Reshaping a minibinder against Peptidase E

The surface this binder covers on Peptidase E, from the DPANN group of archaea, is made of the edges of two helices, several neighbouring loops and a little of a strand. It offers lysines and aspartates, a phenylalanine, and stretches of backbone available for hydrogen bonding. The binder is a helical protein of 91 residues that meets it mainly through its third helix.

The target sequence: MIILTSGLFEVYDKLPLDNVKKVAFIGNAKDKHIDKSGLEKYRKFFKDKGFEVEDIDLRKYKKRILFKKLSASDLIYVAGGNCFVLLEEMRKSGFDKIIRKLLDDGVIYLGQSAGSSVMGSSIEPLQLMDSKPDVTSLKNFDGLGFVDFVFVPHYKSEKYAEKVKNVRKKYSNKHKLEFFTDSEGLIIDNNSIKKIK

The starting binder: SSSDVDAQIAAILSAVNSGDPLDSAELEAVRALRERIMENGSLDQIAQWGETRRKAFAKVNELAAKIRADPGDEDAIRRHNSAKKLYDAMS

Structure prediction before any mutation:
């Protein structure tokens, strides 16, 4: 099961997490943020809901050890932040190579904002919303490709309204774009897609 | 051996599905198997362990729902307690 969200708090009560106890918390989208207090808010949220939360830093693990740690979880939560920073670490750690097997084995993926966008077809259009690093090991901006569109978060948000408008204007002819408000998301389960509204 | 680990995982899955109780020696064997798999298991054994552990938690929740629907169901209460002990040994 893959769950793609823009906001977390706004959709949480609609998420099918009844059989989740252990959460792997991946905050690497914020690795280059000066202020990381937003991660602590979401970590506290999961703990307050009664989940066992383990912080998984993609920078610390090679693919085999990363697989072992993520297999010990029920849910992989991938926090928002900079999607270029996140995708780079996913490729360096080999997360992109193991996630299909983890999903087949019954681990749930929950992405929020950048954590959702990396699962789409491309993050190229999101450079108008997230600062692309001046130096990166990214060979291309292809997402992990679990959906055939670019997941554009924060639709109708006052803070991101101009950036989202520019993404639509510049990239609608190059990419298939899908726009999600913080109250919207997708649940993907095998061959079924359900929209969260 | 690797074949013994696979057979032990299959036996644990059978116990998960039935909800039948395991004794203290059997629960200790489950804990020992967990440590063996996490230390020296193949990627397939690690994955099978994780999948079986998630099914064990789902069984706990299934039995909890039966108890909520009929709080006097003594068989469901016994199986729920057994399922919790097995899940805890796997975690």
């Amino acid at each position: 099961m893959i769950i793609l969200t823009s906001g977390l708090f706004e959709v949480y009560d609609k998420l099918p997490l009844d059989n989740v106890k252990k959460v792997a918390f991946i905050g690497n989208a914020k690795d280059k943020h000066i202020d990381k207090s937003g991660l602590e808010k979401y970590r506290k949220f999961f703990k307050d809901k009664g989940f066992e939360v383990e912080d998984i830093d993609l920078r610390k693990y090679k693919k085999r050890i990363l697989f072992k740690k993520l297999s010990a979880s029920d849910l992989i939560y991938v926090a928002g932040g900079n999607c270029f920073v996140l995708l780079e670490e996913m490729r360096k750690s080999g997360f992109d190579k193991i996630i299909r097997k983890l999903l087949d084995d019954g681990v749930i993926y929950l992405g929020q904002s950048a954590g959702s966008s990396v699962m789409g077809s491309s993050i190229e259009p999101l450079q108008l919303m997230d600062s692309k690093p001046d130096v990166t090991s990214l060979k291309n901006f292809d997402g992990l490709g679990f959906v055939d569109f670019v997941f554009v978060p924060h639709y109708k948000s006052e803070k991101y309204a101009e950036k989202v408008k520019n993404v639509r204007k510049k990239y609608s002819n190059k990419h298939k774009l899908e726009f999600f408000t913080d109250s919207e998301g997708l649940i993907i389960d095998n061959n079924s897609i359900k929209k969260i509204k | 051996s690797s074949s013994d680990v696979d057979a032990q995982i299959a036996a644990i899955l059978s116990a998960v599905n039935s909800g039948d109780p395991l004794d203290s020696a059997e629960l200790e064997a489950v804990r020992a198997l967990r440590e063996r798999i996490m230390e020296n298991g193949s990627l397939d054994q690690i994955a099978q362990w994780g999948e079986t552990r998630r099914k064990a938690f789902a069984k706990v929740n299934e039995l909890a729902a039966k108890i909520r629907a009929d709080p006097g169901d003594e068989d469901a209460i016994r199986r729920h307690n057994s399922a919790k002990k097995l899940y805890d040994a796997m975690s």

Every structure and every change in binding described here is a computed prediction, not a measurement. Each variant is made from, and compared with, the best design so far, called the baseline.

1. The first variant changes asparagine 61 to aspartate. On the binder's third helix, Asn61 hydrogen bonds to the target's Asn19 and to the backbone of Asp18. Which better describes the variant: a stronger binder than the baseline, or a weaker one? A weaker one, by prediction, and its position on the target becomes uncertain. Aspartate lacks the amide's hydrogen bond donor and brings a negative charge near Asp18, either of which could explain the decline.

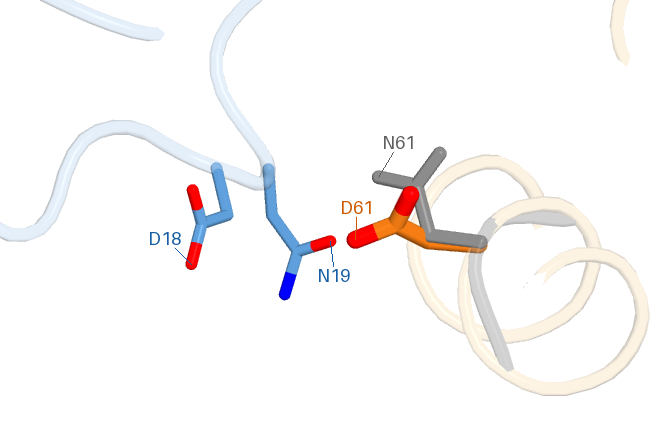
Asparagine 61 to aspartate, laid onto the earlier design's pose near Asp18 and Asn19, with the old side chain gray, the new one orange and target residues blue. Only one of the repeated predictions is pictured each time, with dashes for its possible hydrogen bonds; the description keeps to bonds found in a majority of the models.

2. Ser91, at the binder's very end, only grazes the target's Lys22. Does changing serine 91 to lysine enhance affinity over the baseline? No, predicted affinity is diminished, and no reliable arrangement of the complex emerges. A plausible cause is repulsion between the new positive charge and Lys22.

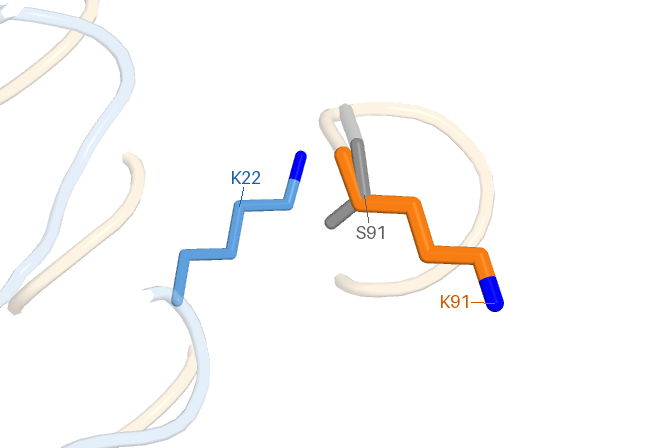
Serine 91 to lysine, laid onto the earlier design's pose beside target Lys22.

3. Asp44, early in the third helix, forms a salt bridge with the target's Lys101. Does binding survive the replacement of aspartate 44 with isoleucine intact? No, it is predicted to weaken, and the binder has no dependable placement. Isoleucine cannot pair with a lysine's charge, so a greasy side chain probably suits this spot poorly.

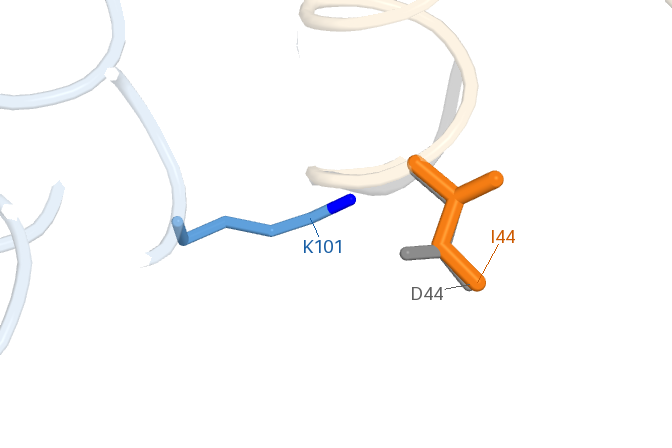
Aspartate 44 to isoleucine, shown with target Lys101.

4. Phe57, in the third helix, rests against the target loop of Asn19, Val20 and Lys21. True or false: changing phenylalanine 57 to tyrosine strengthens binding. True, predicted binding improves greatly, and this variant becomes the baseline. Tyr57 still leans on Asn19 and Lys21, though no longer on Val20. A ring with a polar tip may suit this polar loop better, but no new hydrogen bond appears, and the contacts alone do not explain so large a gain.

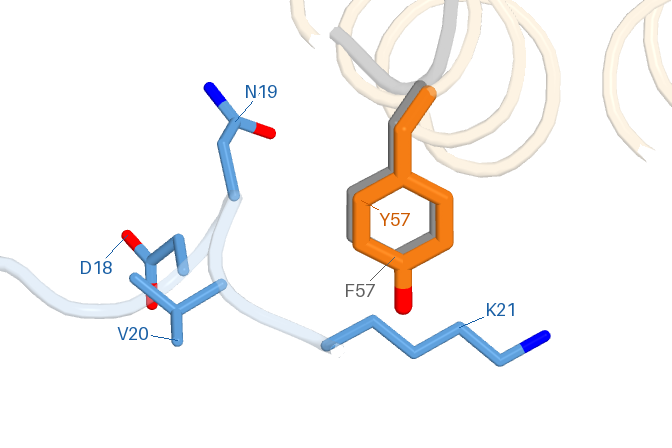
Phenylalanine 57 to tyrosine, shown with target Asp18, Asn19, Val20 and Lys21.

5. From the binder's fourth helix, Tyr87 lies against the target's Lys21. Does changing tyrosine 87 to phenylalanine give a stronger binder or a weaker one? The prediction is a weaker one, so Tyr87 stays. Phe87 keeps the contact with Lys21, leaving the loss without an obvious structural cause. The hydroxyl may simply be more at home beside a charged, wet surface than a bare ring is.

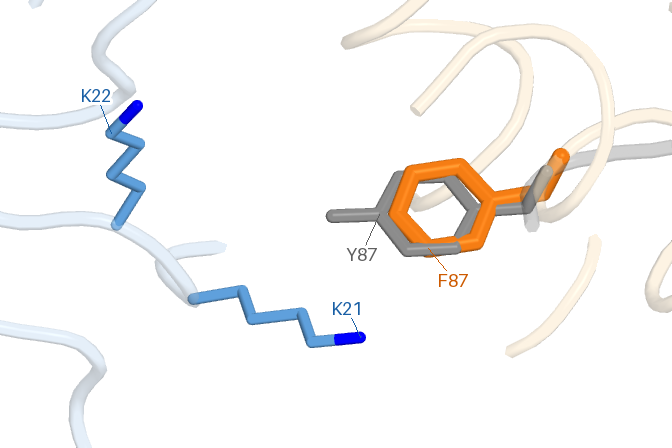
Tyrosine 87 to phenylalanine, shown with target Lys21 and Lys22.

6. The binder's Asp73 sits in a loop and has no lasting contact with the target. Is affinity enhanced by changing aspartate 73 to asparagine? No, the computed affinity is comparable, and the baseline stands. Asparagine also stays clear of the target, which suggests that this charge is too remote to matter much.

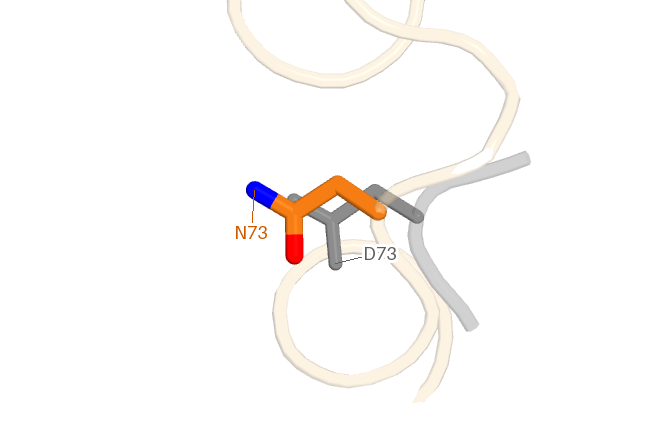
Aspartate 73 to asparagine, with no target residue close enough to draw.

7. Arg54, in the middle of the third helix, hydrogen bonds to the backbone of the target's Ser71, Ser73 and Asp105, and presses against Asp74 and Gly106. Does binding come through a change of arginine 54 to leucine intact? No, modelled binding weakens sharply, and the complex no longer settles into a trustworthy arrangement. Arginine's long side chain ends in a charged fan of donors, well suited to backbone carbonyl oxygens. Leucine offers neither the reach nor the donors, which likely explains the drop.

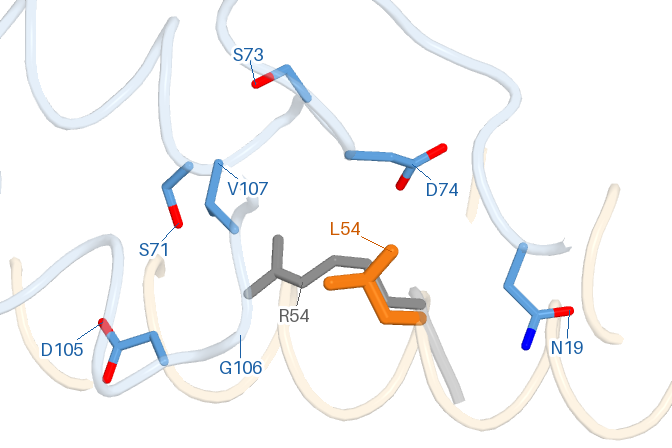
Arginine 54 to leucine, laid onto the earlier design's pose among target Asn19, Ser71, Ser73, Asp74, Asp105, Gly106 and Val107.

8. In the current baseline, Ile46 of the third helix nestles against the target's Phe67 and Lys68, while its backbone hydrogen bonds to Ser71. True or false: changing isoleucine 46 to valine strengthens binding. False; binding is expected to get weaker. Val46 keeps only the Lys68 contact, and the binder's Met38 also stops packing against that lysine. Being one carbon shorter seems enough to loosen this small hydrophobic cluster.

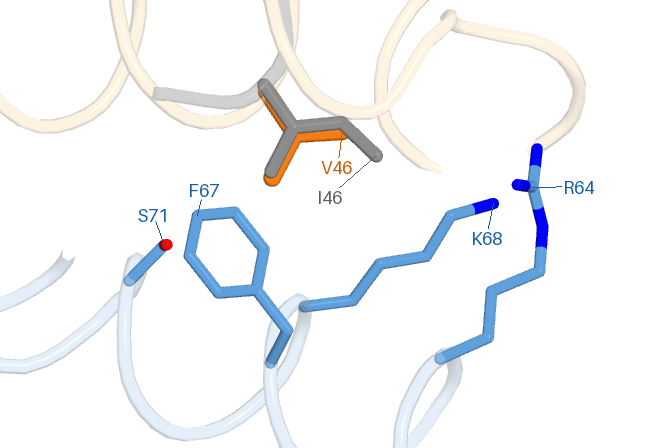
Isoleucine 46 to valine, shown with target Arg64, Phe67, Lys68 and Ser71.

9. Glu51, on the third helix, just brushes the target's Asp105. Is the variant that changes glutamate 51 to serine a stronger binder than the baseline, or a weaker one? A much stronger one, as computed, and it becomes the baseline, carrying Ser51 along with Tyr57. Serine makes equally faint contact with Asp105, so new packing is not the explanation. More likely, the replacement removes repulsion between neighbouring negative charges, close to where Arg54 meets the target's backbone.

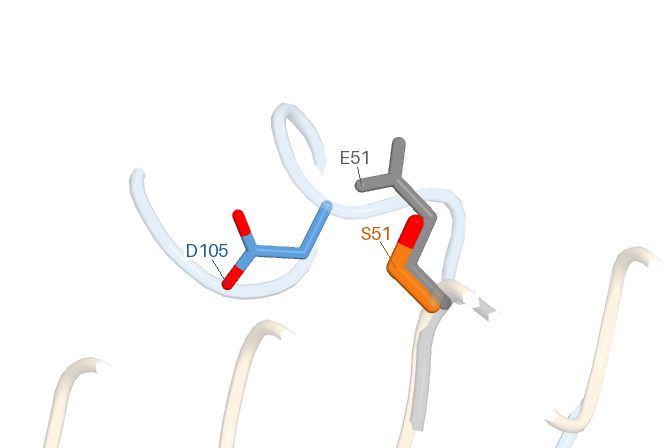
Glutamate 51 to serine, shown with target Asp105.

10. Gln48 is also on the third helix, but makes no consistent contact with the target. Does changing glutamine 48 to alanine enhance affinity? No, predicted affinity is about the same, and the replacement is not kept. Ala48 does not engage the target either. Elsewhere, the binder's Gly41 loses its backbone hydrogen bond to Arg64 and Ile46 slips off Phe67, apparently at little cost.

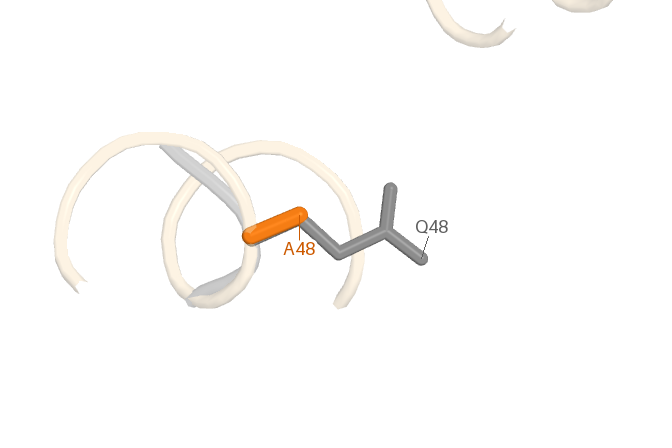
Glutamine 48 to alanine, with no target residue near enough to show.

11. Arg54 still ties together the target's backbone at Ser71, Ser73 and Asp105. Does binding survive a change of arginine 54 to glutamine intact? No, it is predicted to weaken greatly, with no clear placement for the binder. Glutamine can donate hydrogen bonds, yet it fails much as leucine does. Polarity alone is evidently insufficient: the site probably needs arginine's length, its spread of donors, or its positive charge near Asp74.

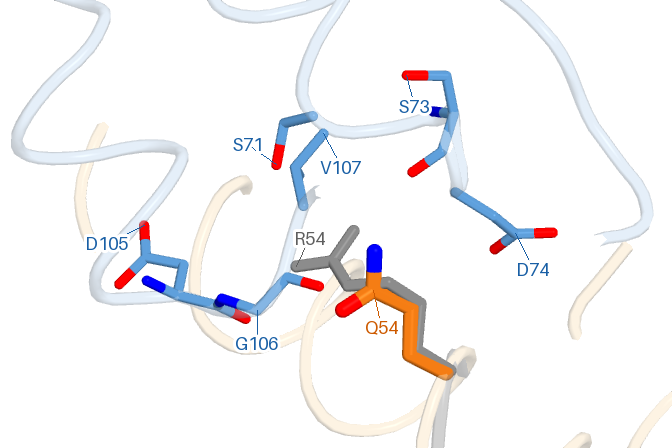
Arginine 54 to glutamine, laid onto the earlier design's pose among target Ser71, Ser73, Asp74, Asp105, Gly106 and Val107.

12. Ile46 touches the target's Phe67 and Lys68, with a backbone hydrogen bond to Ser71. True or false: changing isoleucine 46 to threonine improves binding. False; modelled binding gets weaker. Like valine, Thr46 holds on to Lys68 alone. Met38 again loses its packing against Lys68, and Gly41 loses its bond to Arg64. Since the shorter side chain falls behind whether polar or nonpolar, lost bulk is the likely common cause.

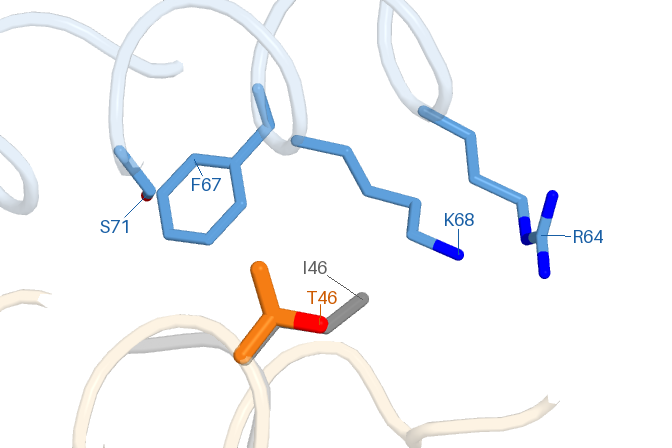
Isoleucine 46 to threonine, shown with target Arg64, Phe67, Lys68 and Ser71.

13. Ala58, in the third helix, makes only glancing contact with the target's Asn19. Does changing alanine 58 to proline make a stronger binder or a weaker one? A weaker one, according to the prediction. Pro58 actually sits more snugly against Asn19, and Arg54 gains contact with the target's Val107, so the contacts do not account for the loss. Proline lacks the backbone hydrogen that a helix relies on, and may strain the very helix that carries most of the interface.

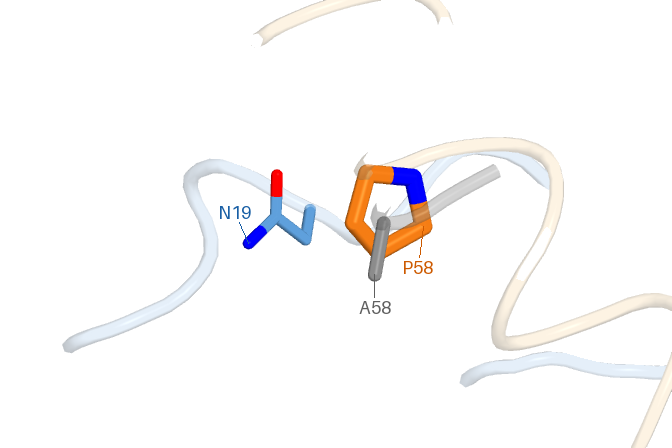
Alanine 58 to proline, shown with target Asn19.

14. Tyr57 lays its ring against the target's Asn19 and Lys21. Does changing tyrosine 57 to glutamine enhance affinity over the baseline? No, predicted affinity is greatly diminished, and how the binder would sit is left in doubt. Glutamine is polar but has no broad, flat face. Taken with the phenylalanine comparison, this suggests that the ring provides the packing and that a polar group helps as an addition to it.

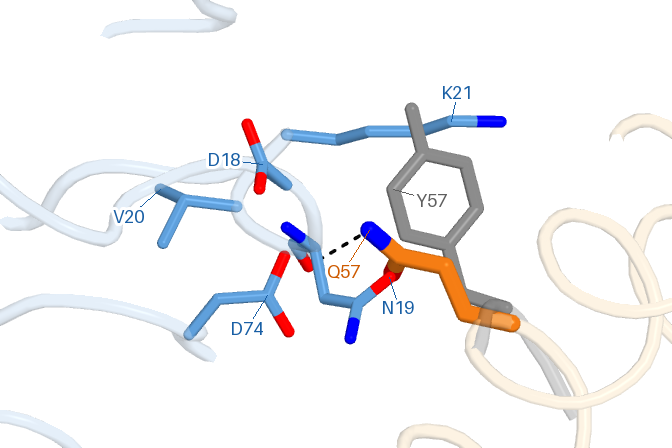
Tyrosine 57 to glutamine, shown with target Asp18, Asn19, Val20, Lys21 and Asp74.

15. Ser24, in the binder's second helix, has no regular partner on the target. Does binding survive a change of serine 24 to glycine intact? Yes, intact: the prediction is essentially unchanged, and the baseline is retained. Gly24 makes no lasting contact either, so any added flexibility seems to matter little to the interface.

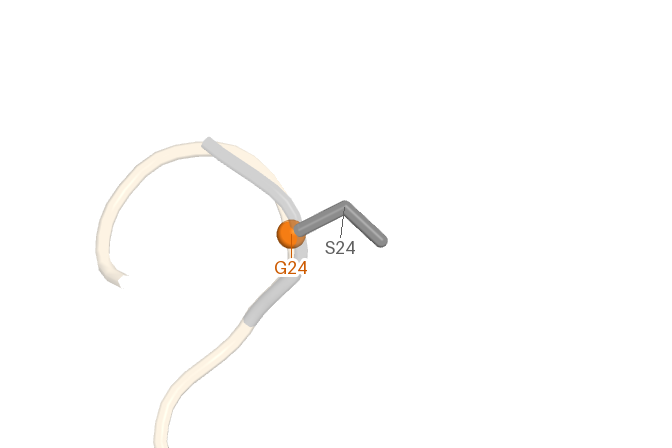
Serine 24 to glycine, with no target residue within drawing range.

The best design overall carries two replacements, phenylalanine 57 to tyrosine and glutamate 51 to serine. It is predicted to bind far better than the starting design, and its modelled interface is a confident one.

The final binder: SSSDVDAQIAAILSAVNSGDPLDSAELEAVRALRERIMENGSLDQIAQWGSTRRKAYAKVNELAAKIRADPGDEDAIRRHNSAKKLYDAMS

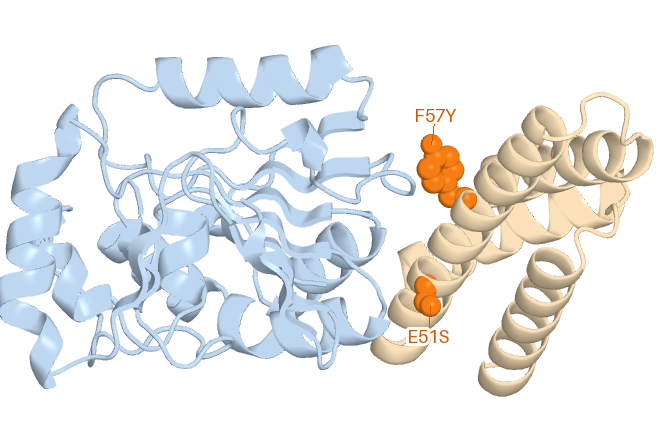
The whole final complex, with the target pale blue, the binder pale orange and the side chains that differ from the start as orange spheres.

So what does this target want? The predictions favor a binder anchored by arginine at position 54, bonding to the target's backbone at Ser71, Ser73 and Asp105. Beside it, the binder's Arg53 bonds to the backbone of Ala72 and Ser73 and pairs with Asp74, though no variant tests its importance. Along the target loop from Asp18 to Lys21, they favor tyrosines at binder positions 57 and 87 and a neutral amide at 61. Against the target's Phe67 and Lys68, they favor isoleucine's full bulk at 46, among the binder's Met38, Leu43 and Ala47. Near the target's Asp105, small, neutral serine at 51 does much better than glutamate.

The predictions disfavor placing like charges near the target's Asp18, Lys22 or Asp105, shortening the side chains at binder positions 46 and 54, removing the ring at 57, and putting proline into the third helix. Aspartate is also preferred to isoleucine at 44, although its salt bridge with Lys101 is not a steady feature of the final model. Binder positions 24, 48 and 73 tolerate the replacements tried but offer no predicted gain.